Client: My target is a bacterial polyketide cyclase: MKSEQLVKRFFEEVRSGRYPERAAKYMAEVVHAHQVISENAQTVVRTPQDYTNHVHEMIEAYGDFSVEVQECIATEEKVYVRWKQVGTHIGIVDGYEPTGLPIIEIASAVYRIQNEKIVEYWIQIDRAGIETQLKQNKSND

The starting binder is a nanobody: QLQLVESGGGLVQAGGSMRLSCAASRNTDGDTMGWHRQAPGKQRELVAKIFGDDTDYADSVKGRFTISRDNTKNTVYLQMNSLKVEDTAVYYCAAVDFDFLVDYWGQGTQVTVSS

Computed backbone of the complex, before any changes:
Amino acid sequence: MKSEQLVKRFFEEVRSGRYPERAAKYMAEVVHAHQVISENAQTVVRTPQDYTNHVHEMIEAYGDFSVEVQECIATEEKVYVRWKQVGTHIGIVDGYEPTGLPIIEIASAVYRIQNEKIVEYWIQIDRAGIETQLKQNKSND
Amino acid sequence: QLQLVESGGGLVQAGGSMRLSCAASRNTDGDTMGWHRQAPGKQRELVAKIFGDDTDYADSVKGRFTISRDNTKNTVYLQMNSLKVEDTAVYYCAAVDFDFLVDYWGQGTQVTVSS
Repeated sequence: MKSEQLVKRFFEEVRSGRYPERAAKYMAEVVHAHQVISENAQTVVRTPQDYTNHVHEMIEAYGDFSVEVQECIATEEKVYVRWKQVGTHIGIVDGYEPTGLPIIEIASAVYRIQNEKIVEYWIQIDRAGIETQLKQNKSND
Repeated sequence: QLQLVESGGGLVQAGGSMRLSCAASRNTDGDTMGWHRQAPGKQRELVAKIFGDDTDYADSVKGRFTISRDNTKNTVYLQMNSLKVEDTAVYYCAAVDFDFLVDYWGQGTQVTVSS
């Protein structure tokens, strides 16, 4: 499976929340997840089961969210994805109590593929945009 | 499913010290761990947070409270010194994963500071 198709299917099945338990189909047993944060960049080691658990955790916070891949650009080994996620604020997010209102996430990541598995990724999320929505929704609540 | 269990709360005299603990059911190295508090009739507010070696504190507790962690025990601590009556609240442990932006919360532990 080519790297682009592998990552697109990963988004369709796992990152979408539809079949979180399928993470092992697409991810290596050890994945380096780089959180690209200007104030303190961090690398987390993840297993497919860790990823599955986190997708379930997202469902608890954002409900039956949708994920739309807005851009996908691939080389032989690396795949860039930019996406829009729309969820419902049903769990506590960043300390804010649920409002039942939409929360929009804009994010991007680069996935490195080796031996037809994701082995590494660099992720950036518009966290300031999410916080702005949380504050604004609280004021209108 | 990540579970957080707080302990160490109770009654303490103003000027005293107390240490809160938060035991996590899994490794939280990838999460930002934090303490929040909610006083009666007030909104929950951030007290302190830690990710890696980086810490941050609310202005109201800076210099008096210290957040730390023991990765071998999956436990985060809040050392509270020079306690004031205004510090009376339910204290909640929280974990946030910045890859998924998901929060986990404990049930809370009561801290009561008497004059």

How does it sit?

Consultant: Mostly through CDR3. Numbering each chain sequentially, without an antibody scheme, binder D97 and D99 form salt bridges with target R46, while binder F100 lies against target R46, Y51, H54 and M58. Binder D103 hydrogen-bonds to a target loop, and F51 in CDR2 touches target Q42. All structures and binding changes here are computed predictions, not observations.

Client: What happens with F to S at position 51 and D to V at position 99?

Consultant: Predicted affinity decreases sharply. No reliable pose emerges. Valine cannot reproduce D99's salt bridge to target R46 or hydrogen bond to target Y121, and serine removes an aromatic ring, so either replacement could be responsible.

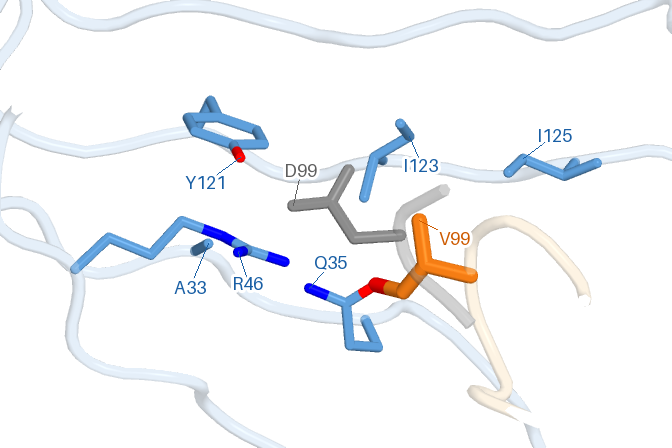
D to V at position 99 near target R46 and Y121, with the old side chain gray, the new orange and target residues blue. Each close-up shows one of several predicted models, with close polar atoms joined by dashes; a bond that most other predictions lack is treated as absent in the text.

Client: And F to L at position 51 with D to Y at position 103?

Consultant: The pair is disfavored by the calculation. Its placement is uncertain. Losing aspartate's hydrogen bonds to the backbone of target D94 and G95 may matter, but this round cannot separate the replacements.

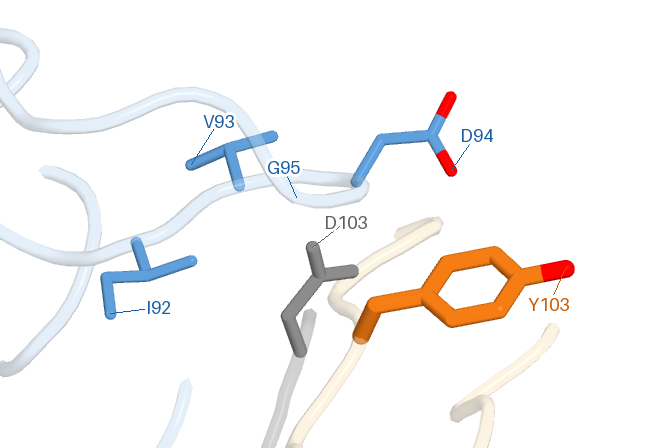
D to Y at position 103, beside target V93, D94 and G95.

Client: What about F to V at position 98 with D to P at position 103?

Consultant: That design is much less likely to bind, by the model. It has no dependable pose. Valine offers less surface where F98 meets target I37 and R127, while proline removes a carboxylate and constrains the backbone. Both could contribute.

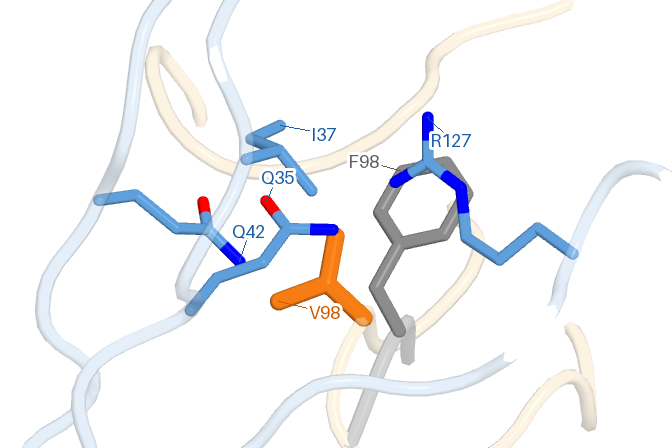
F to V at position 98, near target I37 and R127.

Client: D to I at position 54?

Consultant: A large predicted gain makes this the current lead. In CDR2, D54 has no stable partner, whereas I54 rests against target E39. Replacing a negative charge near that glutamate with a nonpolar surface plausibly helps. Binder F51 also moves from target Q42 to I37, E39 and N40, although binder R26 loses its salt bridge to target E57.

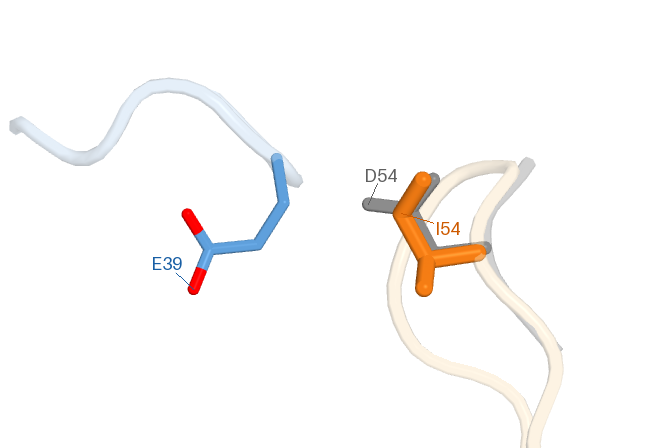
D to I at position 54 beside target E39, with the old binder laid onto the new pose.

Client: Keeping I54, what about D to W at position 97 and F to L at position 100?

Consultant: Together they are predicted to destabilize the complex greatly. The new contacts are uncertain, but tryptophan cannot form a salt bridge with target R46, and leucine may fill the phenylalanine's site poorly.

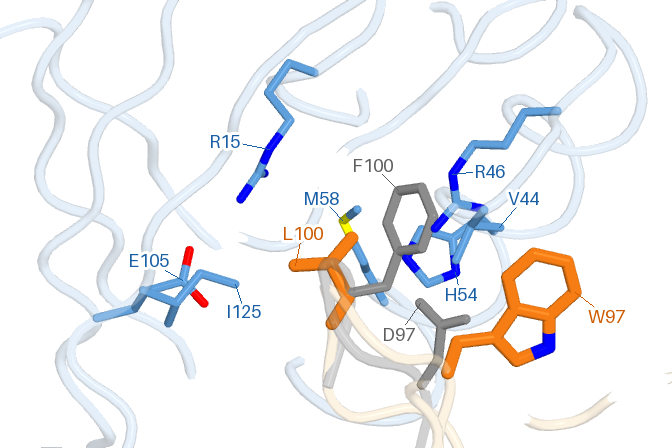
D to W at position 97 and F to L at position 100, near target R46, H54 and M58.

Client: And D to Y at position 103 alone?

Consultant: Predicted affinity falls far below the current lead's. D103 fits against target I92, V93 and D94 and hydrogen-bonds to that loop's backbone. Tyrosine yields no trustworthy pose, perhaps because its bulky ring cannot mimic a compact carboxylate.

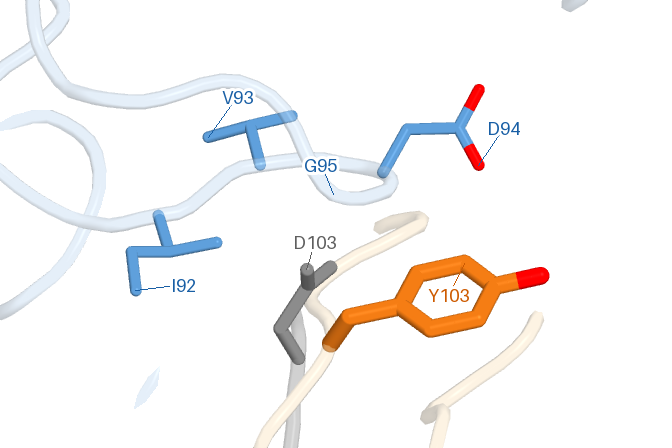
D to Y at position 103, beside target I92 through G95.

Client: F to H at position 100?

Consultant: The calculation strongly disfavors it. Histidine keeps target H54 and M58 and gains a hydrogen bond to target E105, but leaves R46 and Y51. Binder D97 also loses its salt bridge. The new polar contact apparently cannot compensate.

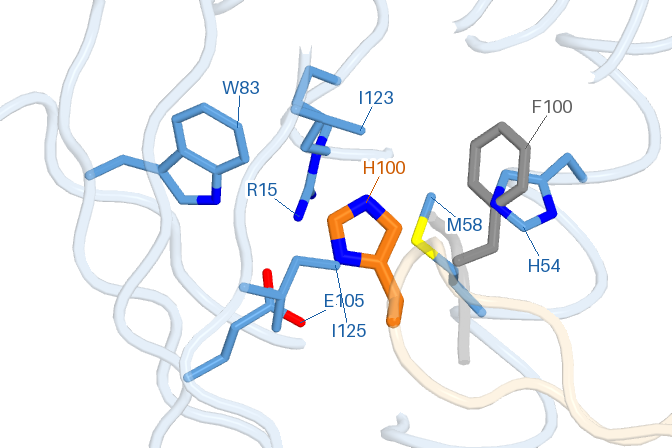
F to H at position 100, among target H54, M58 and E105.

Client: F to Y at position 100?

Consultant: This brings a large predicted loss. Tyrosine hydrogen-bonds to target R15 and Y51, but binder D97 loses its bridge to target R46, and binder D99 its bond to target Y121. Accommodating the hydroxyl seems to disturb neighboring interactions.

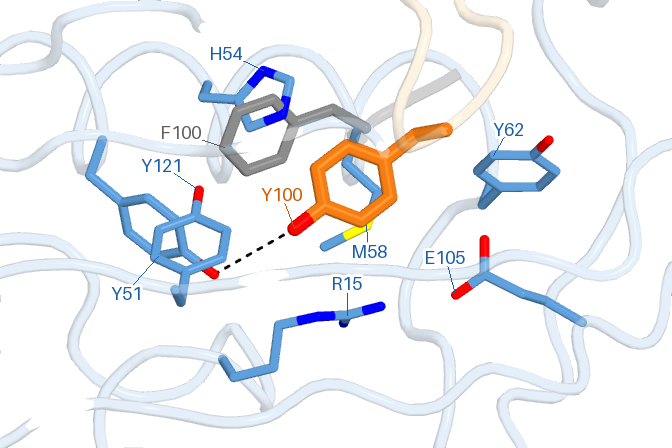
F to Y at position 100, among target R15, Y51 and H54.

Client: How does F to W at position 98 fare?

Consultant: Predicted affinity decreases. In the current lead, F98 lies against target A33, H34, Q35 and V44; tryptophan instead meets I37 and R127, and binder F51 loses touch with target R127. Bulk may be the issue, though the contacts do not settle it.

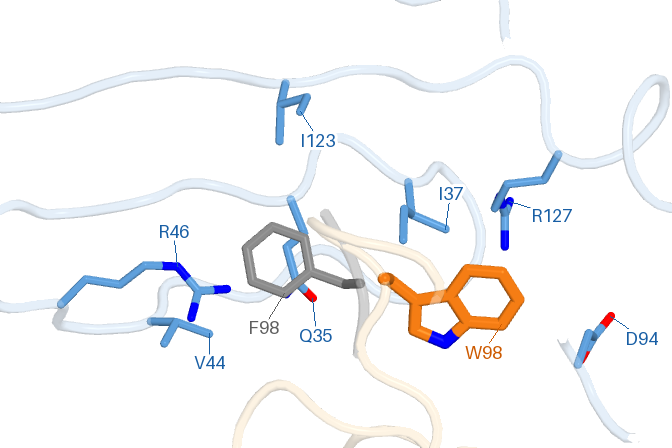
F to W at position 98, near target Q35, I37 and R127.

Client: D to L at position 103?

Consultant: By the model, binding becomes much less likely. Leucine retains only target I92, the pose shifts, and binder D97 loses its salt bridge. Leucine is roughly aspartate's shape, which suggests that the missing hydrogen bonds to the target backbone matter.

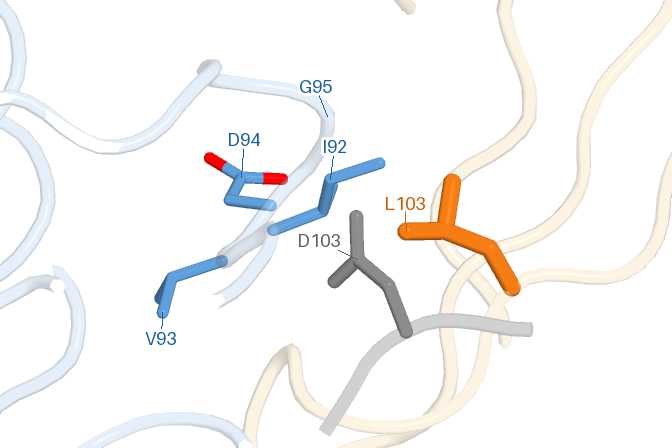
D to L at position 103, beside target I92, D94 and G95.

Client: D to S at position 97?

Consultant: It is predicted to destabilize the complex severely. The salt bridge to target R46 disappears, serine finds no lasting partner, and the binder repositions. A short, neutral side chain seems a poor match for that arginine.

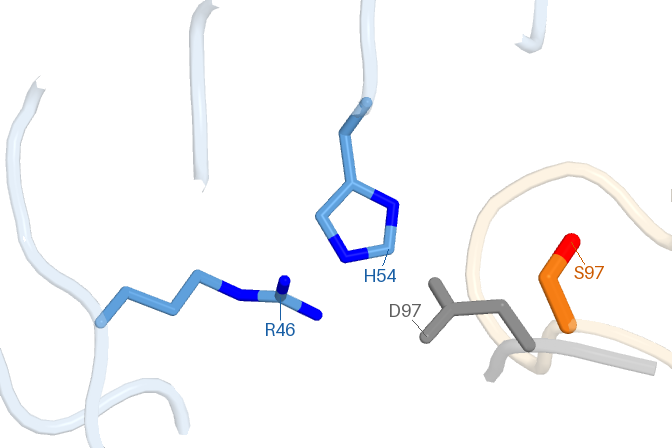
D to S at position 97, near target R46 and H54.

Client: F to N at position 100?

Consultant: The predicted loss is large. Asparagine keeps target M58 and gains a backbone hydrogen bond to target Y62, but gives up R46, Y51 and H54. It is probably too small and polar for this site.

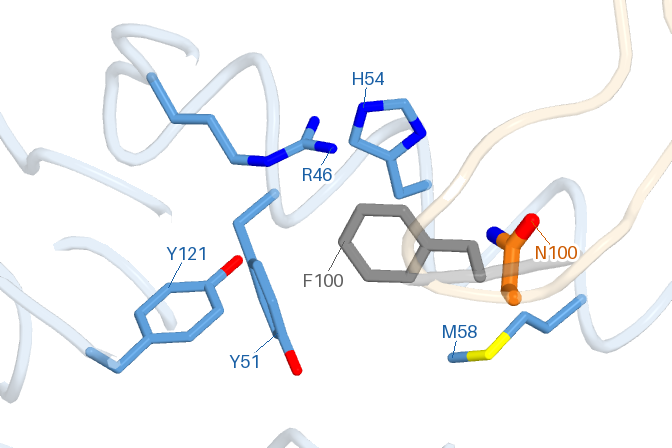
F to N at position 100, among target R46, Y51, H54 and M58.

Client: D to E at position 97?

Consultant: Predicted affinity increases, and E97 joins I54 in the current lead. Both acids form a salt bridge with target R46, so the contacts alone do not explain the gain. Glutamate's extra methylene may allow a more comfortable geometry.

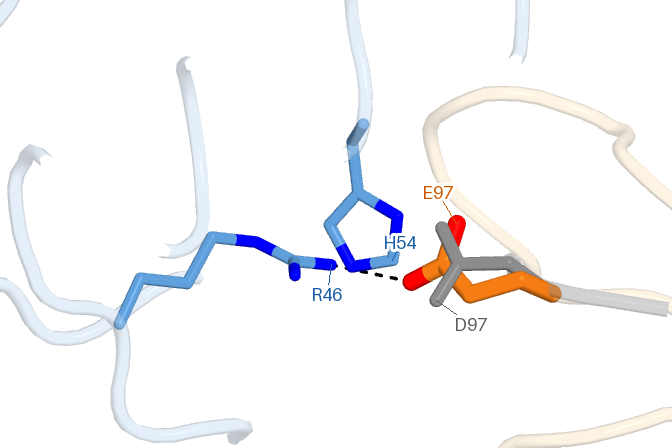
D to E at position 97, near target R46 and H54.

Client: V to N at position 96 with F to T at position 100?

Consultant: The calculation disfavors this pair against the current lead. Binder position 96 only grazes the target either way. Threonine keeps target M58 but loses R46, Y51 and H54, and the pose moves. The missing ring is a plausible cause, though this round does not isolate it.

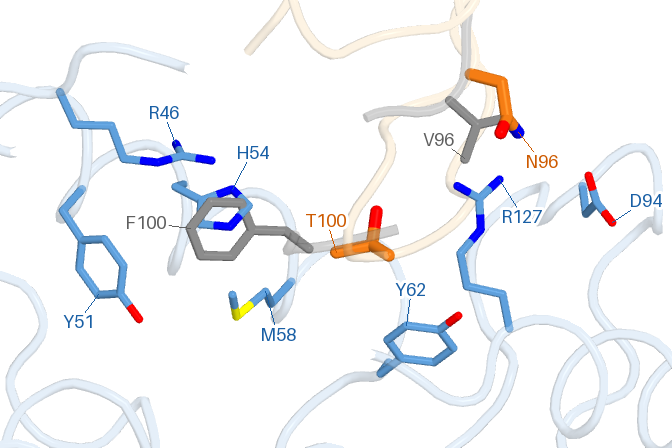
V to N at position 96 and F to T at position 100, near target Y51, M58 and D94.

Client: F to L at position 51 with F to L at position 98?

Consultant: The pair is predicted to stabilize the complex, and both are kept. L51 retains target E39 and N40, L98 retains target I37, and both lose target R127. Binder D99 gains hydrogen bonds to target Q35. Smaller side chains may let CDR3 settle, but neither replacement can be credited alone.

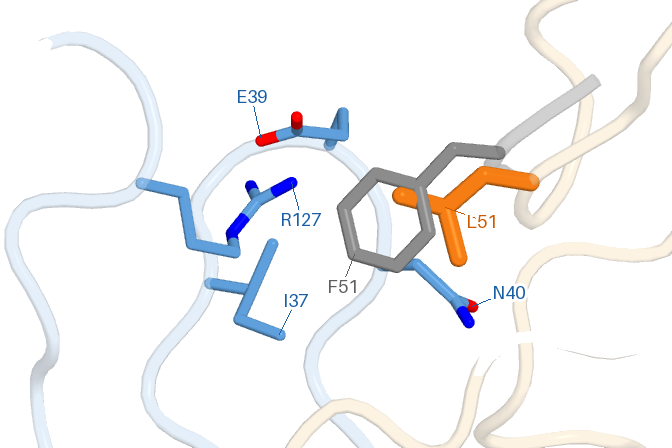
F to L at position 51, near target I37, E39, N40 and R127.

Client: Which design comes out best overall?

Consultant: The one carrying L51, I54, E97 and L98, which the model finds far more likely to bind than the start, with a confidently predicted interface: QLQLVESGGGLVQAGGSMRLSCAASRNTDGDTMGWHRQAPGKQRELVAKILGDITDYADSVKGRFTISRDNTKNTVYLQMNSLKVEDTAVYYCAAVELDFLVDYWGQGTQVTVSS

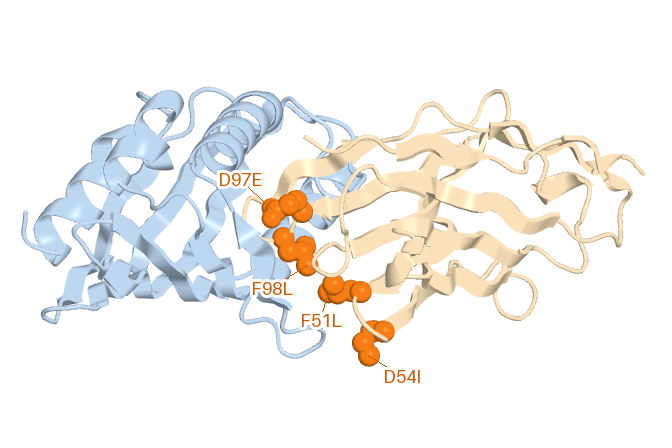
The final complex, with the target pale blue, the binder pale orange and side chains that differ from the start as orange spheres.

Client: So what does this target want from a binder?

Consultant: The predictions favor an interface carried by CDR3. That means acids at binder positions 97 and 99 facing target R46, preferably glutamate at 97, phenylalanine at 100 against target Y51, H54 and M58, and aspartate at 103 bonding to the target loop's backbone. Around that core, they favor isoleucine at 54 beside target E39, and leucines together at 51 and 98.

They argue against removing the charge at 97, placing polar groups at 100 even when these add hydrogen bonds, enlarging 98 to tryptophan, or trading the aspartate at 103 for a hydrophobic or bulky side chain.